Reshaping a minibinder against a PIN family toxin

A phenylalanine in a surface loop, with a tyrosine beside it, gives this site its character. The target is a putative PIN family toxin from a toxin-antitoxin system of unclassified Candidatus Kentron, and the sequence may cover just one domain.

Target sequence: MKVVLDCNVVISAGITNGVCREVLRYVLQYAVIVTTNTIEREYIDVIRRAKFRPYADAMMALFSEVQQAAFYVEPRLSGLSLPDKDDIPYIDAAITVAADFLITGNIKHFPARQYGTVEIVSPKEFLQRMATL

Starting binder, a helical protein of 81 residues: QTLAASDRADWREMLAIARRLHRELAAAYESGAAEGSPEFADGVRMLRSAHRVVLRWARRLGIEVDPETIRLFEDFLRAVQ

Predicted complex (target, then binder):
């Protein structure tokens, strides 16, 4: 199983012990996490923000785990138009490898909910899907 | 298909990507086009990650990786270090 993680999933997992942290535990063990240098740069930029300073150590520890586990690819440009242009790097990465899922807290940003073979799921929907396997 | 069969197919795809990336980087390195290139440096980081991931999943899946393939990746990554 191949997955792409939206930055917001990794950020949320660093801040609280909730659904996003459970997703990370699962995909670190049972999935190929696919990423790109562009996706990595976004996470680094976010964790440097002053409002996340109290969580910086936890967020860096999780980032390091994801970085060590992740398969880095050169994305192909899909040419897709999305409501938020900042989501293009994630869907391009997912399409490039025909990932099974793009896991995101921002479902409304993906009107089609499926792009080629890539299914767009929330963290909660992902865990519900994995529980039925 | 089972989850184990799906994971082996993903592993084969990861290996194929890594092999193609190595061929492209090796060609750029041998031609002299690599010097000072940010694209080459990015490619080397990607190959390093791919090599790590391919080996990790091979161990998890009980796959014996061709020793020549591993040697080619390791020798190249040492050379460009």
């Amino acid at each position: 199983m191949k997955v792409v993680l939206d930055c917001n999933v990794v950020i949320s997992a660093g801040i609280t012990n909730g659904v996003c942290r459970e997703v990370l535990r699962y995909v670190l063990q049972y999935a190929v996490i696919v990423t790109t240098n562009t996706i990595e740069r976004e996470y680094i930029d976010v964790i440097r923000r002053a409002k996340f300073r109290p969580y910086a150590d936890a967020m860096m520890a999780l980032f390091s785990e994801v970085q060590q586990a992740a398969f880095y690819v050169e994305p192909r440009l899909s040419g897709l138009s999305l409501p938020d242009k900042d989501d293009i790097p994630y869907i391009d990465a997912a399409i490039t490898v025909a990932a099974d899922f793009l896991i995101t807290g921002n479902i409304k940003h993906f009107p089609a909910r499926q792009y080629g073979t890539v299914e767009i799921v929330s963290p909660k929907e992902f865990l519900q899907r994995m529980a039925t396997l | 298909q089972t989850l184990a069969a799906s994971d082996r197919a993903d592993w084969r795809e990861m290996l194929a990507i890594a092999r193609r990336l190595h061929r492209e980087l090796a060609a750029a390195y041998e031609s002299g086009a690599a010097e000072g290139s940010p694209e080459f440096a990015d490619g080397v980081r990607m190959l390093r990650s791919a090599h790590r991931v391919v080996l990790r999943w091979a161990r998890r899946l009980g796959i014996e990786v061709d020793p020549e393939t591993i040697r080619l990746f390791e020798d190249f990554l040492r050379a460009v270090q």

All structures and outcomes here are computed, and none has been checked by experiment. Each trial alters the best design so far, and its swaps are kept only if the result improves on that design. Swapped residues always belong to the binder.

Trial 1. L3Q, S6Q and D10S alter the first helix. L3 and S6 have no lasting contacts, while D10 hydrogen bonds to the backbone of target M1 and forms a salt bridge with target K2, near the like-charged target D100. The predicted effect is strongly negative. Q3 and S10 only graze the target's N-terminus, and Q6 reaches nothing. Binder R45 gains a hydrogen bond to target N37, which may not make up for the weakened hold on M1 and K2.

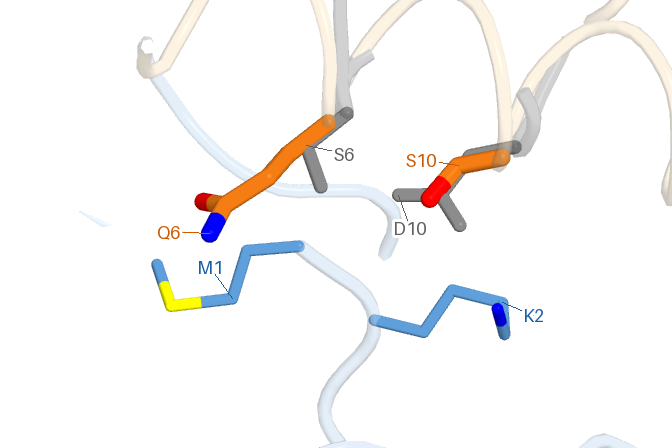
D10S and S6Q near target M1 and K2, with old side chains gray, new ones orange and target residues blue. Each close-up shows one of several predicted models, with close polar atoms joined by dashes; the description keeps to bonds found in a majority of the models.

Trial 2. D10S returns with D42S and W57F. D10 holds target M1 and K2, D42 brushes target N37, and W57 lies against target Y30, A31 and V32. The set is predicted to be advantageous and is kept. S10 now retains the M1 backbone bond, S42 hydrogen bonds to target E74, and F57 covers A31 and V32. Binder R45 engages target N37 and E40, and binder L3 meets Y30, though D7, M46 and R52 each lose contact in places. Removing D42's charge near the acidic E40 and E74 may help, but no swap is isolated.

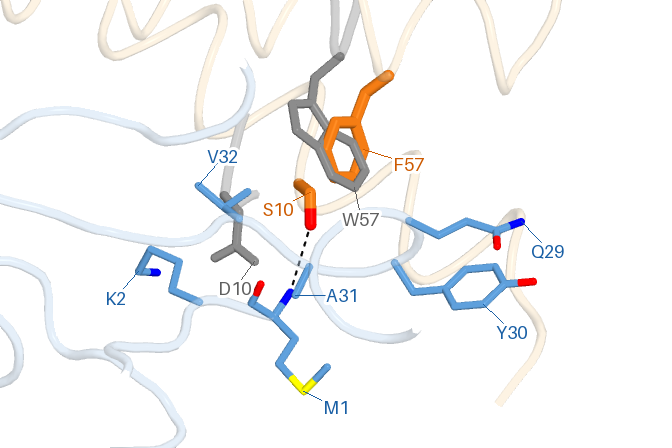
W57F and D10S beside target M1, K2, Y30, A31 and V32.

Trial 3. The swaps are M14F, I17M and S49I. All three original residues touch target F71; M14 also meets target V32, and S49 hydrogen bonds to the backbone of target Y72. The result is predicted to be highly damaging. The binder cannot be placed reliably, perhaps because reshaped side chains crowd F71 and isoleucine lacks serine's hydroxyl.

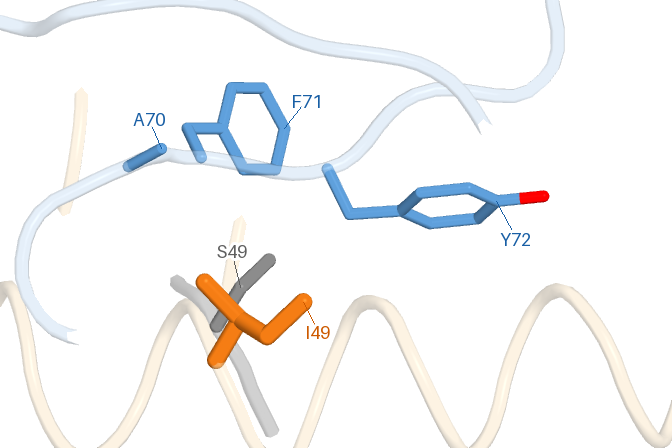
S49I overlaid on the earlier pose, near target A70, F71 and Y72.

Trial 4. L3Q and S6Q are paired with R19E. L3 rests on target Y30, S6 skims target M1, and R19 has no regular partner. Here the predicted effect is positive, and all three swaps carry forward. Q3 stays on Y30, Q6 lightly meets target Y26 and L133, and E19 makes no lasting contact, which leaves the gain largely unexplained. Every swap from trial 1 is now in the best design so far, so their value evidently depends on the surrounding sequence.

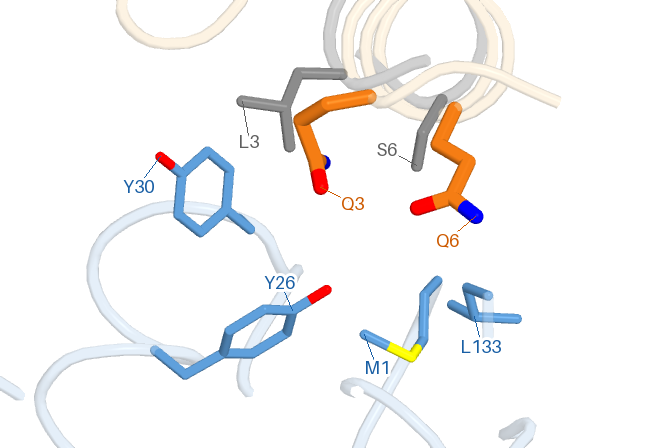
L3Q and S6Q near target M1, Y26, Y30 and L133.

Trial 5. E13P, M46P and R60Q span both interface helices. E13 forms a salt bridge with target K2, M46 covers target F71, Y72 and V73, and R60 lies along target Q29 and Y30, hydrogen bonding to the Q29 backbone. A large negative effect is predicted, and no dependable complex emerges. Proline lacks the amide hydrogen a helix needs, so both helices may be distorted.

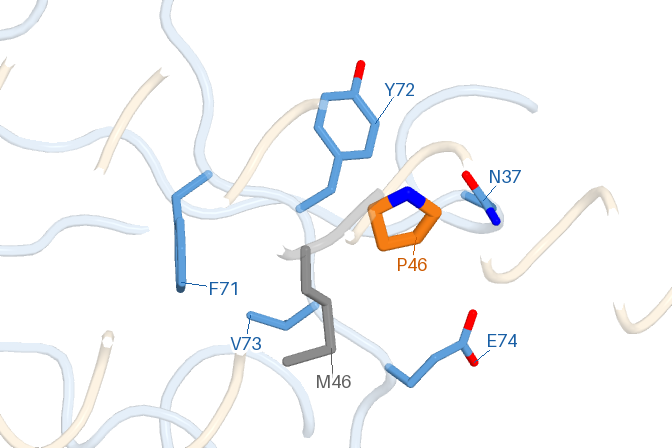
M46P near target F71, Y72, V73 and E74.

Trial 6. S10W, I17F and R45F introduce aromatic rings. S10 bonds to the target M1 backbone, I17 touches target F71, and R45 links target N37, E40 and Y72. This combination is predicted to be severely damaging, leaving the binding mode uncertain. Phenylalanine cannot reproduce R45's hydrogen bond or salt bridge, and the other rings may be too bulky.

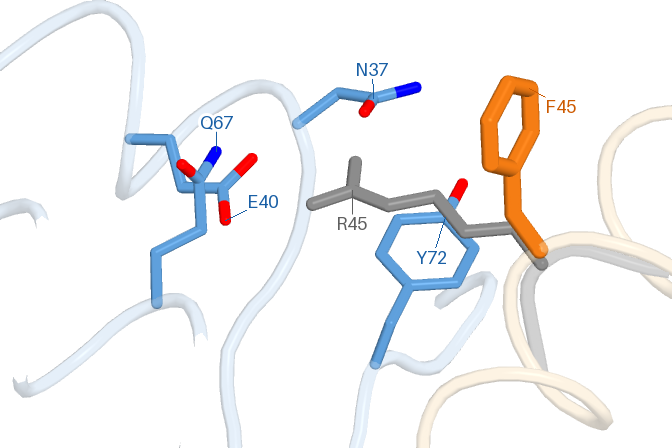
R45F overlaid on the earlier pose, near target N37, E40 and Y72.

Trial 7. D7Q, E13R and R60Y replace charged residues. D7 grazes target Y30, E13 pairs with target K2, and R60 bonds to the target Q29 backbone. The predicted effect is sharply negative. Without a trustworthy structure the cause is open, but R13 would put a positive charge beside K2, turning attraction into repulsion.

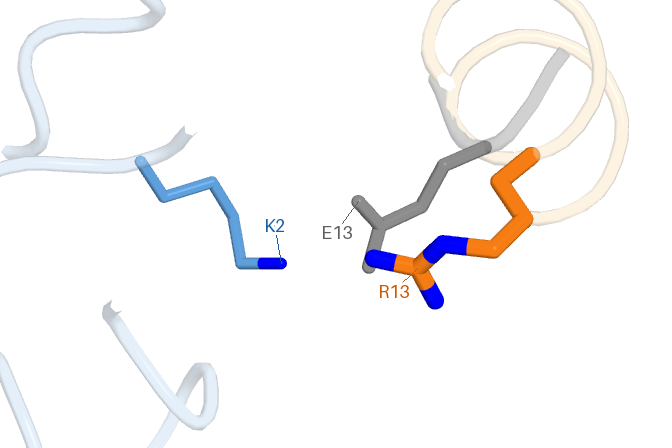
E13R overlaid on the earlier pose, beside target K2.

Trial 8. R56V, F57M and R60L change one stretch of the second helix. R56 hydrogen bonds to the backbones of target L28, A31 and A69, F57 covers target Y30 through V32, and R60 bonds to target Q29. The swaps are predicted to be very damaging, and the binder finds no settled position. Arginine can donate hydrogen bonds to exposed backbone carbonyls, a role that valine and leucine side chains cannot fill.

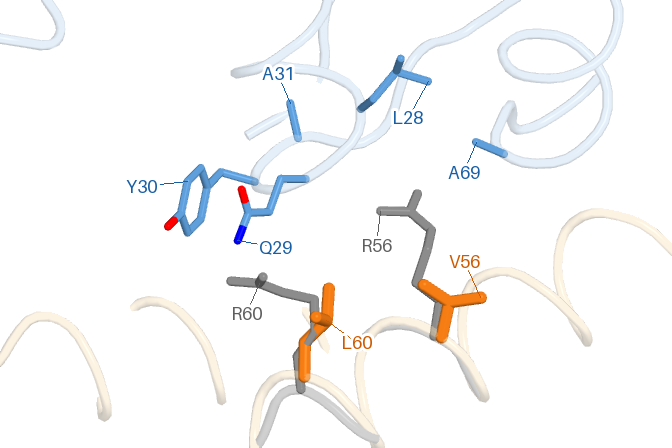
R56V and R60L overlaid on the earlier pose, near target L28, Q29, A31 and A69.

Trial 9. Next come Q3A, E13Q and F57Y. Q3 leans on target Y30, E13 pairs with target K2, and F57 sits against target Y30, A31 and V32. The predicted effect is heavily negative. A3 loses contact, Q13 hydrogen bonds to K2 and the target V97 backbone, and Y57 keeps V32 while bonding to the target M1 backbone. Binder S10 shifts from M1 to K2, S42 releases target E74, and R45 leaves target Y72. The new hydrogen bonds apparently accompany a less favorable overall fit.

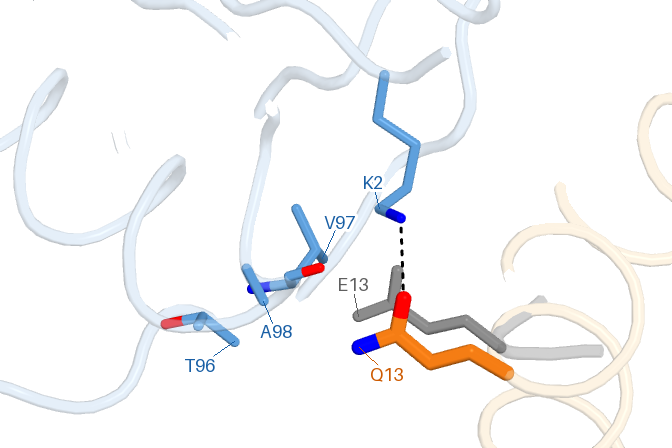
E13Q near target K2 and V97, with the old binder overlaid on the new pose.

Trial 10. Q3M, R45L and R60M make three positions hydrophobic. Q3 touches target Y30, R45 engages target N37, E40 and Y72, and R60 holds the target Q29 backbone. Together they are predicted to be strongly damaging. M3 meets target L133 and M60 stays against Y30, but L45 loses its partners, and binder R56 lets go of target A69. Nonpolar contact seems a poor substitute for the arginines' polar bonds.

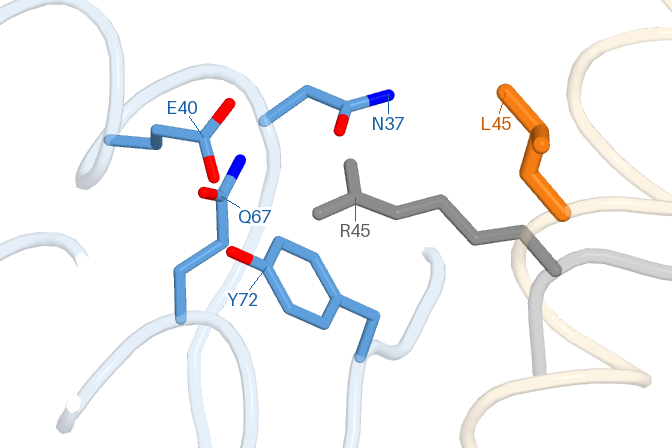
R45L near target N37, E40 and Y72.

Trial 11. Q3R, Q6H and M14E fall in the first helix. Q3 contacts target Y30, Q6 skims target Y26 and L133, and M14 rests on target V32 and F71. The predicted effect is large and negative, with no credible placement of the binder. M14E is a plausible cause, since burying a carboxylate against hydrophobic residues costs it favorable contact with water.

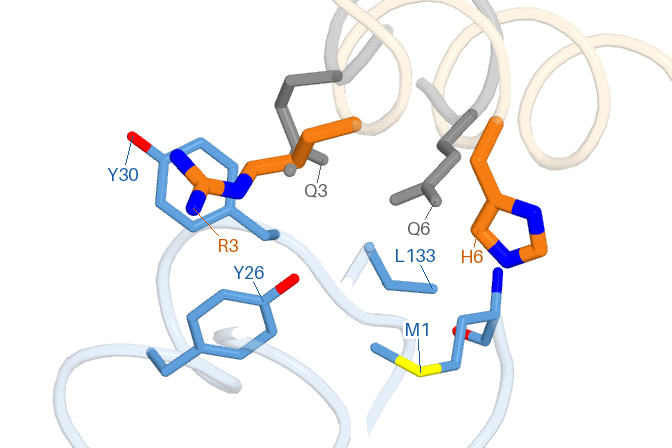
Q3R and Q6H overlaid on the earlier pose, near target Y26, Y30 and L133.

Trial 12. V53W, F57L and R60I run along one helical face. V53 and F57 share target V32, F57 also meets target Y30 and A31, and R60 bonds to target Q29. The trio is predicted to be deeply damaging and yields no reliable complex. Tryptophan may overfill valine's space, while isoleucine gives up the Q29 bond.

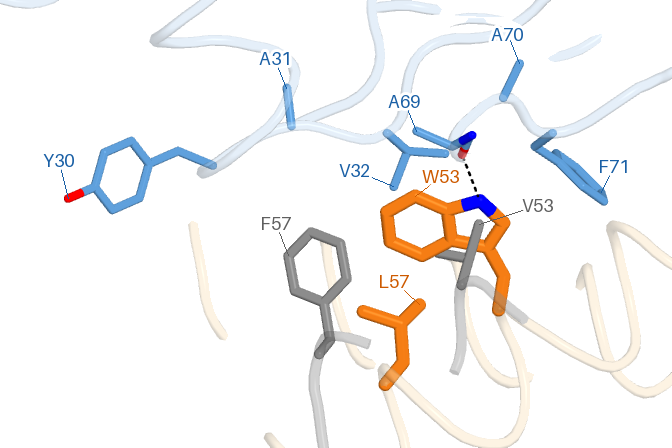
V53W and F57L near target Y30, A31, V32 and F71.

Trial 13. The swaps are V44A, V53L and A58G. Only V53 has a steady partner, target V32. Again the predicted effect is strongly negative, and the binder's position is unresolved. Leucine may fit poorly against V32, or the other swaps may weaken the binder's own fold, as glycine often does in a helix.

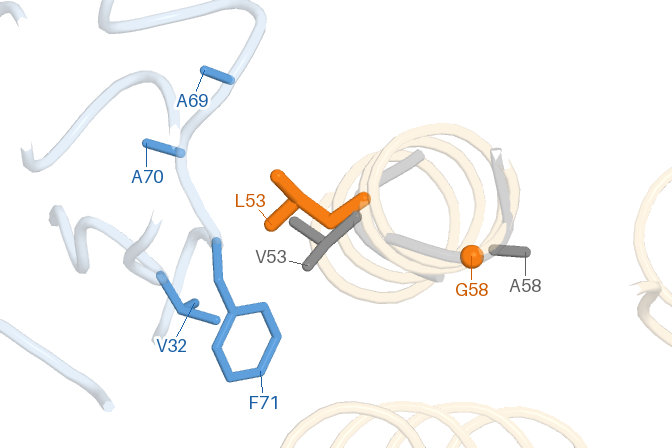
V53L and A58G overlaid on the earlier pose, near target V32 and F71.

Trial 14. E13Q and S49I reappear with S42R. E13 pairs with target K2, S42 bonds to target E74, and S49 nestles against target F71 and Y72. This grouping is predicted to be highly damaging, with no convincing binding mode. Arginine could in principle pair with E74, but any benefit may be outweighed by losing the K2 salt bridge and the Y72 backbone bond.

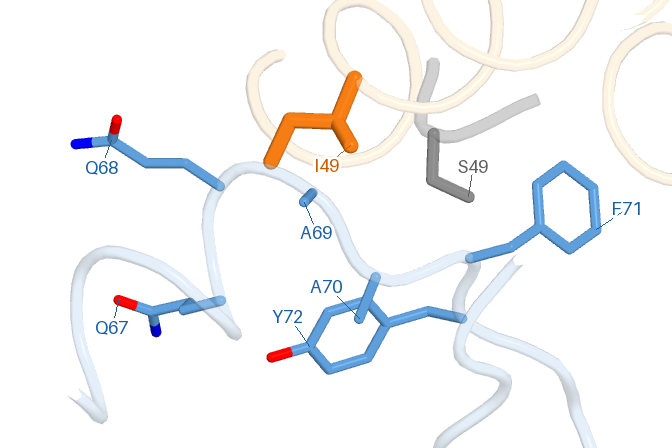
S49I beside target A70, F71 and Y72.

Trial 15. S49F, R56L and R60Q replace residues that hydrogen bond to the target backbone: S49 at Y72, R56 at L28, A31 and A69, and R60 at Q29. A steep negative effect is predicted, and the complex is poorly defined. Like isoleucine, phenylalanine at position 49 adds bulk and removes the hydroxyl, suggesting that a small polar residue suits this spot.

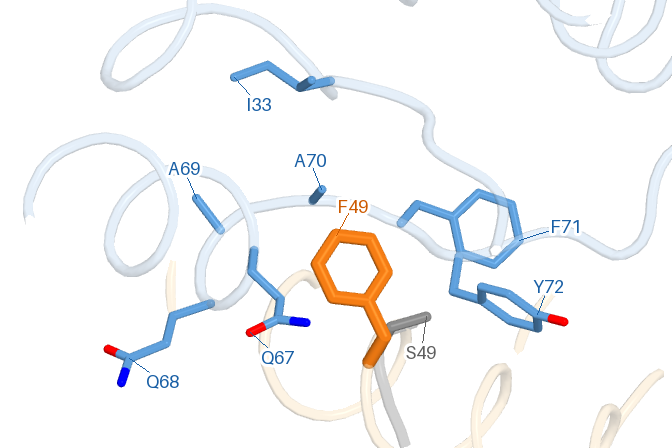
S49F overlaid on the earlier pose, near target A70, F71 and Y72.

Trial 16. Q3N and E13K accompany R60Y. Q3 and R60 both touch target Y30, R60 also bonds to target Q29, and E13 pairs with target K2. The variant is predicted to be severely damaging to binding, and no clear arrangement appears. It echoes trial 7, with a positive charge facing K2 and tyrosine at position 60, so those effects cannot be separated.

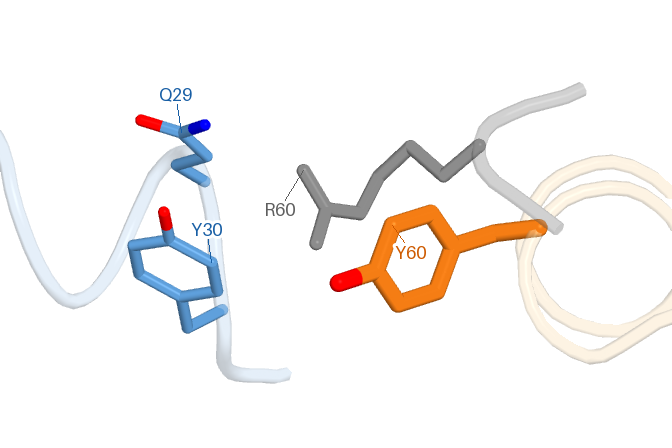
R60Y beside target Q29 and Y30.

Trial 17. Q3N, F57N and R60L replace residues that all contact target Y30, with F57 extending to target A31 and V32 and R60 to target Q29. The predicted effect is very negative. N3 and L60 make no lasting contact, and N57 only brushes V32. Binder D7 and S10 bond to target M1 and K2 respectively, while S42 trades target E74 for N37. Losing the cover over Y30 probably lets the binder shift.

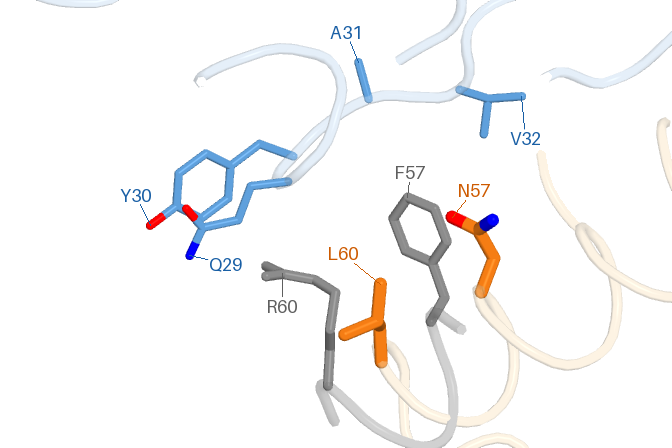
F57N and R60L near target Q29, Y30, A31 and V32.

Trial 18. T2S, Q3K and R60E are combined. T2 has no regular partner, Q3 touches target Y30, and R60 bonds to the target Q29 backbone. The change is predicted to be greatly damaging, with no dependable placement. Glutamate cannot donate a hydrogen bond to a backbone carbonyl, though K3 may also contribute.

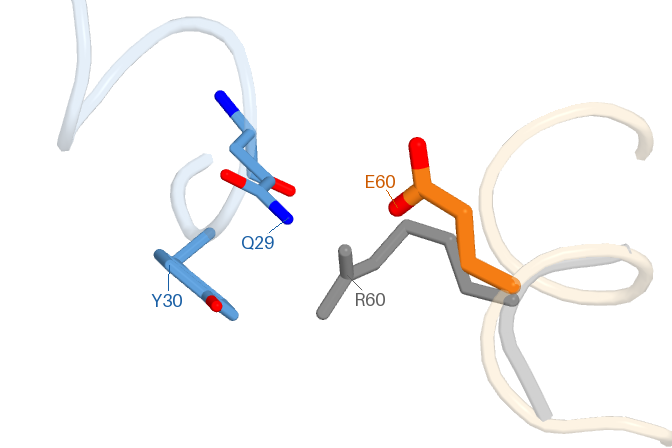
R60E overlaid on the earlier pose, beside target Q29 and Y30.

The best design overall comes from trial 4. It carries L3Q, S6Q, D10S, R19E, D42S and W57F, is predicted to improve on the start, and has a confidently modelled interface.

Final sequence: QTQAAQDRASWREMLAIAERLHRELAAAYESGAAEGSPEFASGVRMLRSAHRVVLRFARRLGIEVDPETIRLFEDFLRAVQ

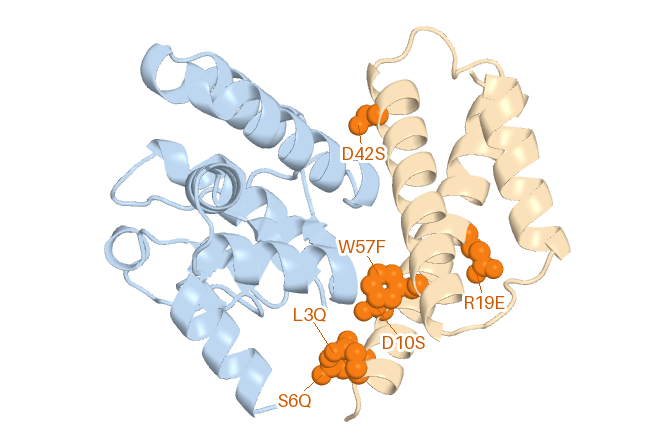
The final complex, with the target pale blue, the binder pale orange and side chains that differ from the start as orange spheres.

The predictions favor a close-fitting hydrophobic center surrounded by polar anchors. Binder M14, I17, M46 and A50 surround target F71, while V53 and F57 cover target V32. Position 49 appears to need a small side chain that can hydrogen bond to the target Y72 backbone.

Around that center, they favor an acid at position 13 for target K2, and serines at 10 and 42 for target M1 and E74. Arginine suits position 45, facing target N37 and E40, and positions 56 and 60, where it reaches the target backbone. Every variant lacking R60 fares much worse in the predictions.

The predictions argue against extra bulk or charge in the hydrophobic center, proline or glycine within the helices, a positive charge facing K2, and hydrophobic replacements for the interface arginines. Because swaps always come in groups, these preferences are inferences from patterns across trials.